User: Which surface of the target, a YopX family protein from Bacteroides, does this minibinder cover?

Target: MGKDINNEREIKFRAKAINDDFFKGEWVYGYYTKELWSGNLLGVITDGANDIPIQVETLGQFTGFCDKNVKEIYEYDIVRVYAKDGAFNIVVKWSNESMAFMACYVDGNQSPFSWFSNMLIFGLEVVGNVFDNPDLIIRNDNGDNTIRGKA

Starting binder: MDYFDSVTVEAEADGDELTLTFSDGSALELERDEDEAYLTAYPPPPNRELPVEQTLNPAAREATDEMFERAEAGELTADDLRALIAAGRQ

Predicted complex (target, then binder):
């Protein structure tokens, strides 16, 4: 029953905390919920002991996969793919249309991330995320003149 | 459970080329010479035209020897693919 749902992948999230004098906007990891704080409904990540209000636009889910360095891969991570003629970066995003995590190329094309994580021999490497490292997404315009990204 | 449990695979070996086609429409093409091996991975539709090509590290290159033999014998399995992946991650 519940064991089968979470047997091989923990359902967990990360997000940046709100950025004020107390929380400082750091990455926090745990479980997502909503809570009323002084009458305002806030997104919160909790580890069971601490409830931390977050910047909800940064909320990302653990994909269930780790990179070649055993670093856990989350939604919005920038992942480097090593290929014969060089390396390139993809962004991991959830797609409601595809009902899956997708590897998003700089040019706007997408491939299922589960295929990427299981089919690429040399593994993958997390090199950043779209919030901390927007410069790793080279020449990313609003779609039409996107060029294949190589870092 | 990994991706390879969710699909079936058909293998076709021709000399130093090995083509694996999967039931979801994705494919792998292996090509080797005496020194190196290359893997071209084709995503399932609709992104089949966006392949990724990789040069295999030496451990993965060695692992392809058994894959070619088993493919020619009609005996290639998902465990052969898992072994290739594991060797490539070293």
């Amino acid at each position: 029953m519940g064991k089968d749902i979470n047997n091989e992948r923990e359902i967990k999230f990360r997000a940046k905390a709100i950025n004020d004098d107390f929380f400082k906007g750091e990455w926090v990891y745990g479980y997502y919920t909503k809570e009323l704080w002084s009458g305002n409904l806030l997104g919160v990540i909790t580890d069971g002991a601490n409830d931390i209000p977050i910047q909800v636009e940064t909320l990302g889910q653990f994909t269930g996969f780790c990179d070649k360095n055993v670093k856990e891969i989350y939604e919005y991570d920038i992942v480097r793919v090593y290929a014969k003629d060089g390396a390139f970066n993809i962004v991991v995003k959830w797609s409601n249309e595809s009902m899956a995590f997708m590897a998003c190329y700089v040019d706007g094309n997408q491939s299922p991330f589960s295929w990427f994580s299981n089919m690429l021999i040399f593994g993958l490497e997390v090199v950043g995320n779209v919030f901390d490292n927007p410069d790793l997404i080279i020449r990313n315009d609003n779609g039409d003149n996107t060029i294949r990204g190589k870092a | 459970m990994d991706y390879f449990d969710s699909v079936t695979v058909e293998a076709e070996a021709d000399g130093d080329e090995l083509t694996l086609t999967f039931s979801d429409g994705s494919a792998l093409e292996l090509e080797r010479d005496e020194d190196e091996a290359y893997l071209t991975a084709y995503p399932p539709p609709p992104n089949r035209e966006l392949p990724v090509e990789q040069t295999l590290n030496p451990a993965a290159r060695e692992a392809t020897d058994e894959m070619f033999e088993r493919a020619e014998a009609g005996e290639l399995t998902a465990d052969d693919l898992r072994a290739l992946i594991a060797a490539g991650r070293q």

Reply: It covers a helix bearing Trp115 and Met119, the following loop with Leu120, Ile121 and Phe122, and nearby strands and loops, including Lys84. All structures and binding effects here are computed, not measured. Each mutant is built on and compared with the reference, the best design so far.

User: What does Tyr42Met do to the binder?

Reply: Predicted affinity falls. Tyr42, on strand 4, only grazes the target's Trp115, and the mutant has no reliable docked structure. So faint a contact does not explain the loss.

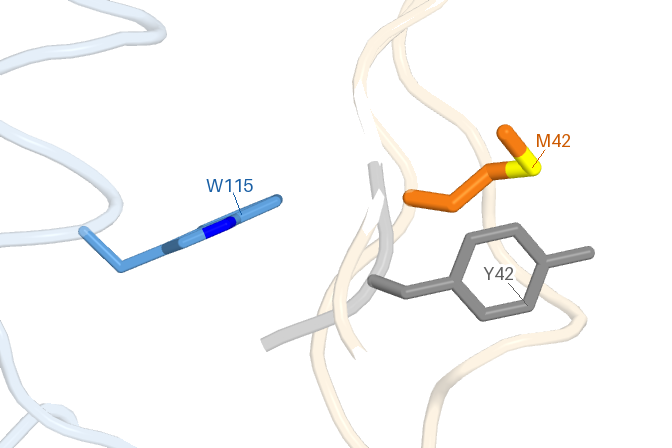
Tyr42Met beside Trp115, with the old side chain gray, the new one orange and the target blue. Only one of the repeated predictions is pictured each time, with dashes for its possible hydrogen bonds; the discussion ignores those that don't recur across predictions.

User: And Tyr38Glu?

Reply: It is predicted to be advantageous. On strand 4, tyrosine rests against the target's Lys84, whereas glutamate forms a salt bridge with it. Pairing opposite charges probably accounts for the gain. This mutant becomes the reference.

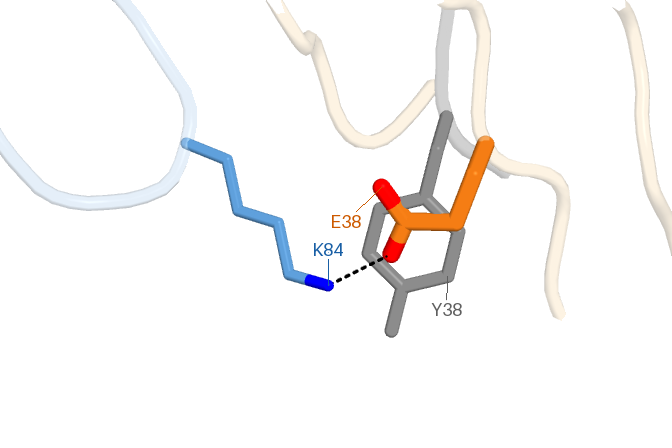
Tyr38Glu with the target's Lys84.

User: What about Gln54Glu with Arg89Lys?

Reply: The pair scores below the reference. Gln54, on strand 5, touches the target's Leu120 and Phe122 and hydrogen-bonds to the backbone of Ile121 and Phe122. Arg89, on helix 2, bonds to the backbone of target Leu120. Glutamate lacks the amide's hydrogen-bond donor, and lysine is shorter than arginine. Either could matter, but the mutant's placement is uncertain.

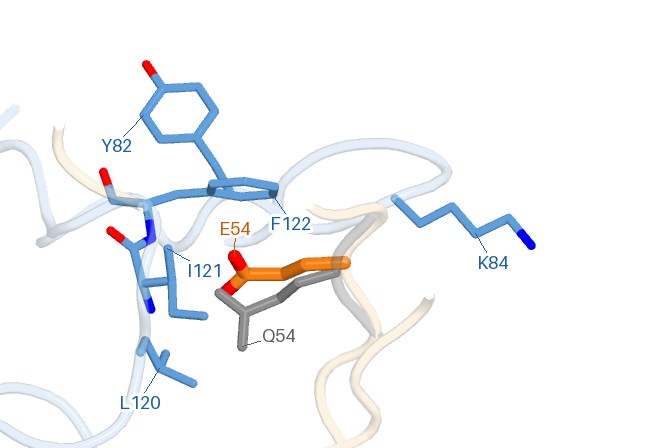
Gln54Glu, overlaid on the reference pose, near the target's Leu120, Ile121 and Phe122.

User: How do Pro43Asn and Pro44Ser fare together?

Reply: They are predicted to be very damaging. Both loop prolines lie against the target's Trp115, and Pro44 also meets its Pro112. No dependable binding mode emerges. Polar, more flexible replacements may sacrifice both ring packing and loop shape.

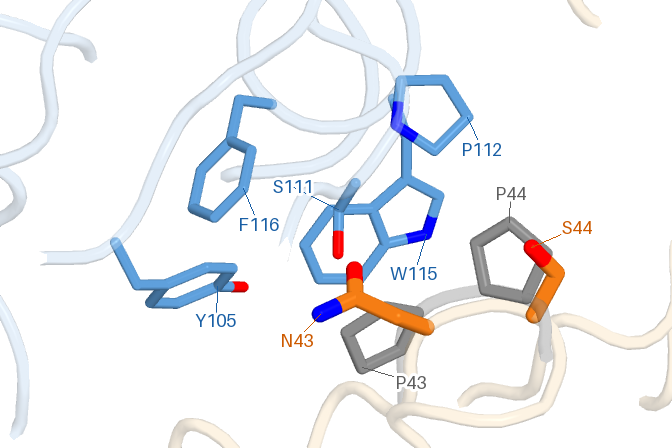
Pro43Asn and Pro44Ser, overlaid on the reference pose, near the target's Pro112 and Trp115.

User: Phe4Leu?

Reply: Predicted affinity falls sharply. Phe4, in the N-terminal loop, contacts the target's Met119, and the leucine mutant cannot be placed with confidence. Methionine packs well against aromatic rings, so hydrophobicity alone may be insufficient here.

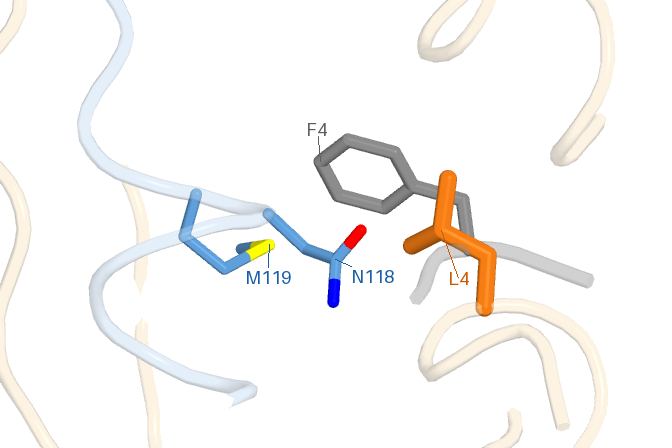
Phe4Leu beside the target's Asn118 and Met119.

User: What happens with Tyr3Phe plus Pro43Ala?

Reply: This mutant scores far below the reference. Tyr3, in the N-terminal loop, lies against the target's Trp115, Asn118 and Met119, while Pro43 also meets Trp115. The new arrangement is unresolved, and the loss could stem from the missing hydroxyl, the missing proline ring or both.

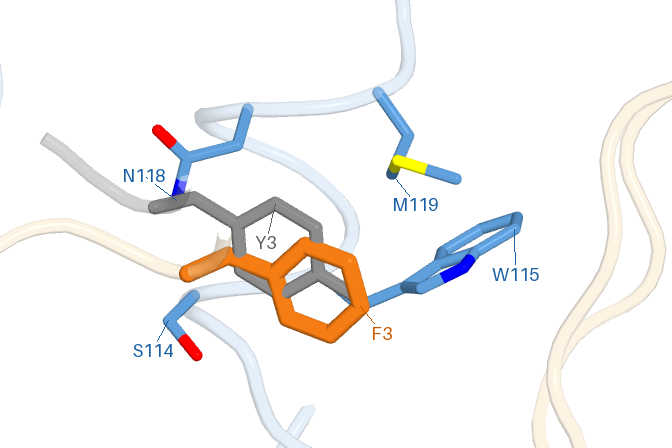
Tyr3Phe near the target's Trp115, Asn118 and Met119.

User: And Leu39Phe with Tyr42Phe?

Reply: A large fall in affinity is predicted. On strand 4, Leu39 contacts the target's Ile121, and Tyr42 brushes its Trp115. A bulkier residue at 39 might crowd the interface, or Tyr42's hydroxyl might matter. With no trustworthy pose, both remain conjecture.

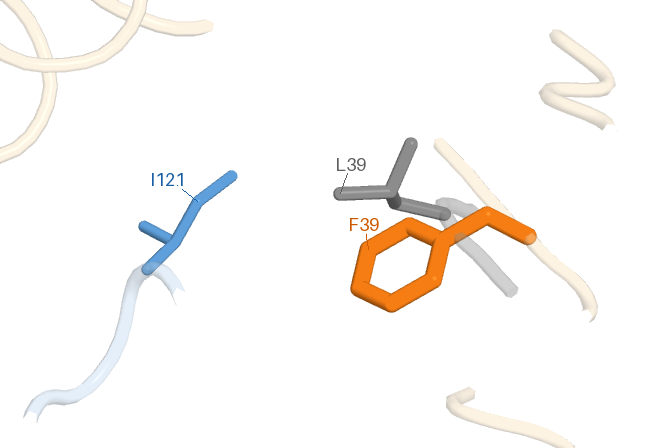
Leu39Phe, overlaid on the reference pose, beside the target's Ile121.

User: What does Ser26Ala do?

Reply: It is predicted to be damaging. Ser26, on strand 3, makes only marginal contact with the target's Trp115 and Met119, yet removing its hydroxyl leaves the docking uncertain. The contacts offer no clear reason.

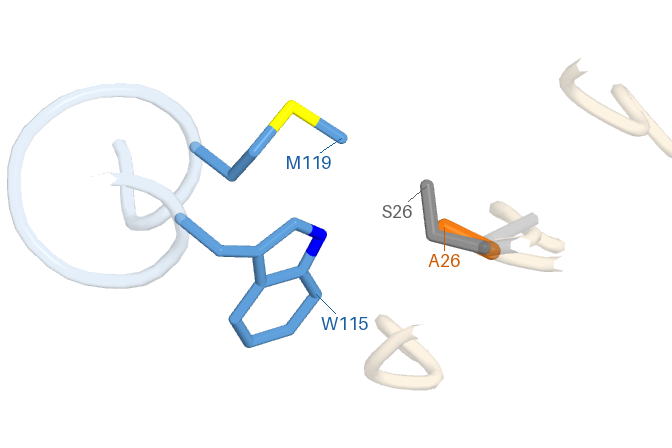
Ser26Ala near the target's Trp115 and Met119.

User: How about Pro43Asn with Thr77Ser?

Reply: Predicted affinity falls steeply. Pro43 normally meets the target's Trp115, while Thr77 sits in a loop with no consistent target contact. The mutant finds no convincing pose. Every mutant lacking Pro43 so far fares badly, which points to the proline, although it is never changed alone.

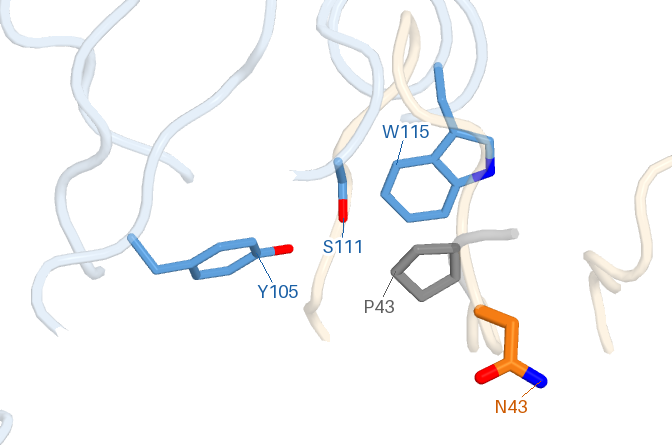
Pro43Asn, overlaid on the reference pose, near the target's Tyr105, Ser111 and Trp115.

User: Phe22Val together with Leu84Phe?

Reply: The combination scores far above the reference. On strand 2, Phe22 leans on the target's Met119, which valine hardly reaches. On helix 2, Phe84 keeps leucine's contact with the target's Ile121, and the binder's Leu81 now meets Met119. Shrinking one side chain while enlarging another may improve the hydrophobic fit, though neither can be credited alone. Both enter the reference.

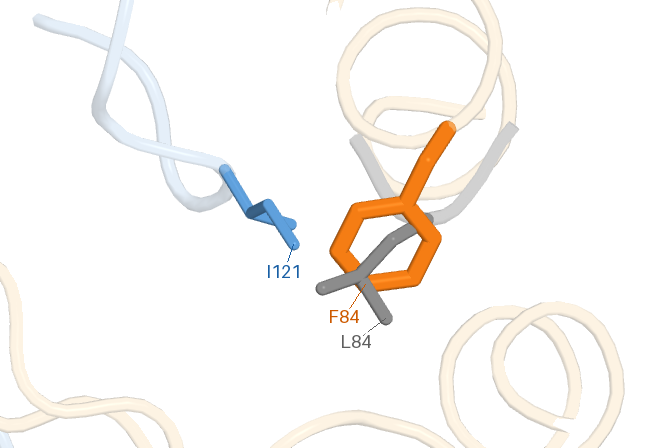
Leu84Phe beside the target's Ile121.

User: What about Ser26Glu?

Reply: It is predicted to be highly damaging. Glutamate presses on the target's Trp115, which serine only skims, and the binder shifts. Its Pro45 and Pro46 gain contact with the target's Tyr105, but Tyr3 loses target Met119, Phe4 loses Asn118 and Pro43 loses Trp115. A long, charged side chain seems to fit poorly beside this nonpolar patch.

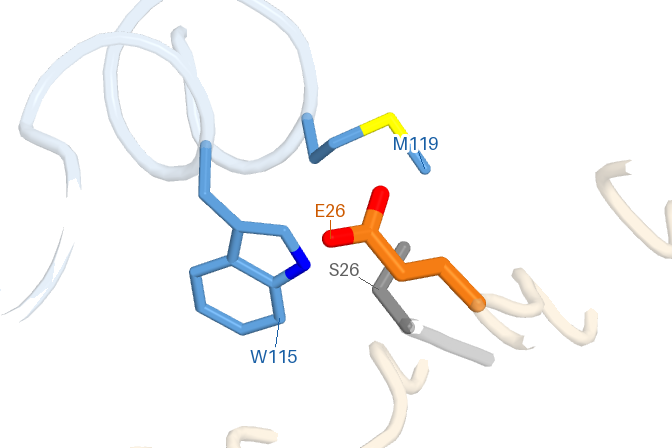
Ser26Glu near the target's Trp115 and Met119.

User: And Tyr3Gln with Ile85Leu?

Reply: The mutant scores far below the reference. Tyr3 now covers the target's Ser114, Asn118 and Met119, while Ile85, on helix 2, touches its Met119 and Ile121. Losing the ring or moving the side-chain branch could disturb that packing, but no reliable structure shows which.

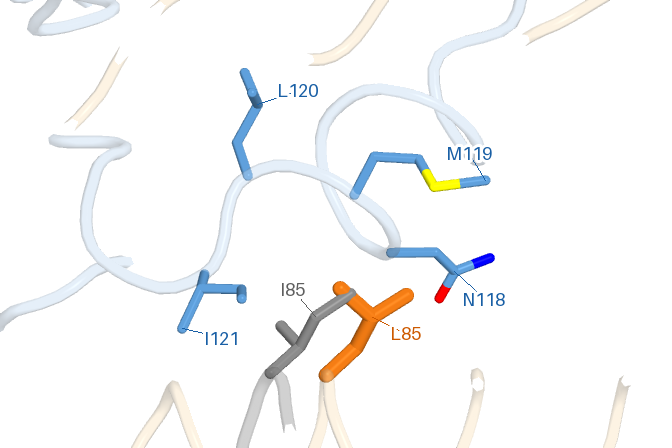
Ile85Leu near the target's Met119, Leu120 and Ile121.

User: How do Ser26Thr and Leu28Ile fare?

Reply: Predicted affinity falls markedly. Unlike serine, Thr26 packs against the target's Trp115 and hydrogen-bonds to it. Ile28, also on strand 3, retains leucine's contact with target Met119, but the binder's Pro44 loses the target's Pro112. The β-branched side chains may nudge the interface out of place, so an added hydrogen bond is no guarantee of improvement.

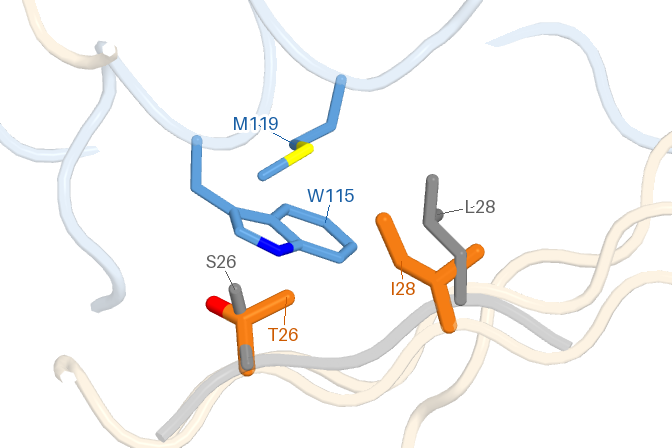
Ser26Thr and Leu28Ile near the target's Trp115 and Met119.

User: Gln54Val?

Reply: This is predicted to be severely damaging. Gln54 hydrogen-bonds to the backbone of the target's Ile121 and touches its Phe122, while the valine mutant has no settled placement. Valine's side chain cannot make that bond. Together with the earlier glutamate mutant, this suggests that the neutral amide matters.

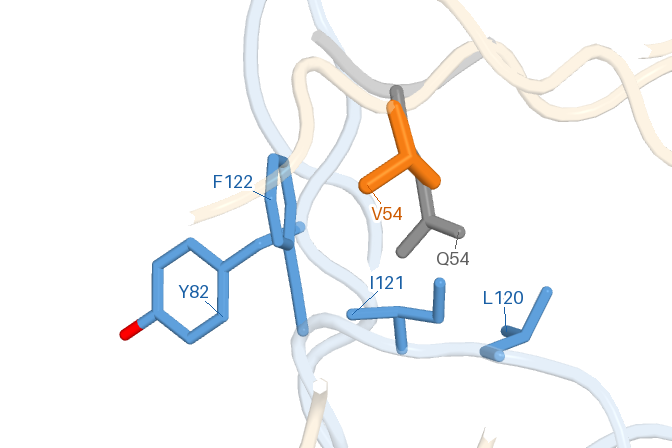
Gln54Val, overlaid on the reference pose, near the target's Leu120, Ile121 and Phe122.

User: What does Leu50Arg do?

Reply: Predicted affinity rises. In this loop, leucine touches the target's Tyr105. Arginine keeps that contact, reaches its Asn109 and forms a salt bridge with its Asp107. The long side chain apparently combines packing with a complementary charge, and the mutation joins the reference.

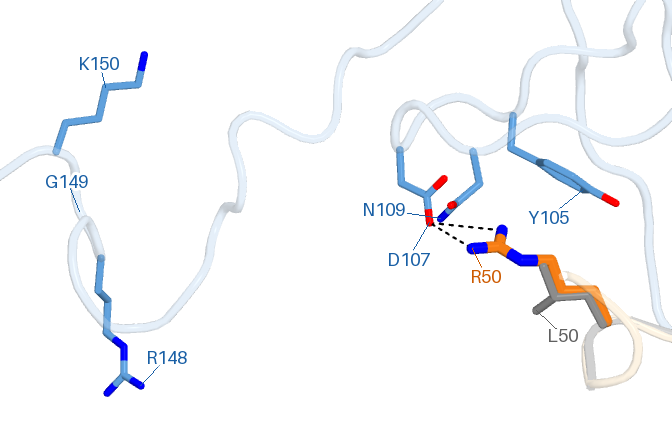
Leu50Arg with the target's Tyr105, Asp107 and Asn109.

User: Which design comes out best, and what does this target want?

Reply: The best carries Phe22Val, Tyr38Glu, Leu50Arg and Leu84Phe. It scores far above the start, with a confidently predicted interface.

Final binder: MDYFDSVTVEAEADGDELTLTVSDGSALELERDEDEAELTAYPPPPNRERPVEQTLNPAAREATDEMFERAEAGELTADDLRAFIAAGRQ

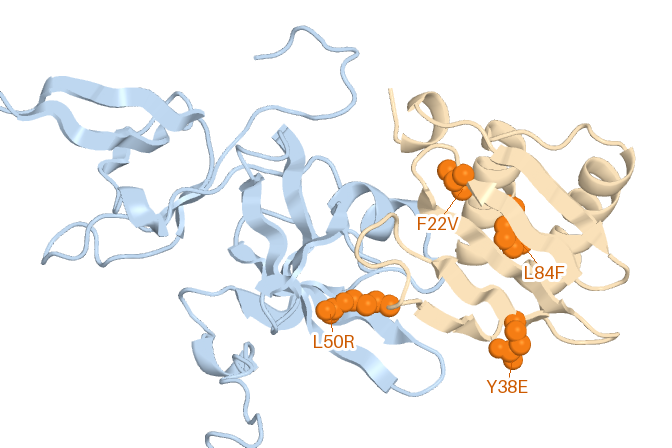
The final complex, with the target pale blue, the binder pale orange and the mutated side chains as orange spheres.

The predictions favor close hydrophobic packing supported by matched charges. Around the target's Met119, they favor the binder's aromatic Tyr3 and Phe4 and aliphatic Leu28, Leu81 and Ile85. Target Ile121 takes Leu39 and Phe84, the latter introduced alongside Val22. Target Trp115 takes Ala41, Pro43 and Pro44, with Tyr42 and a small, polar Ser26 nearby.

Among polar contacts, they favor the binder's Gln54 and Arg89 bonding to the target's backbone, an acid at 38 facing target Lys84, and arginine at 50 facing target Asp107. They disfavor removing Phe4's ring, swapping Ser26 for alanine or something larger, and replacing Tyr42 or Gln54. Losing the prolines or Tyr3 also looks risky, although that evidence comes only from paired mutations.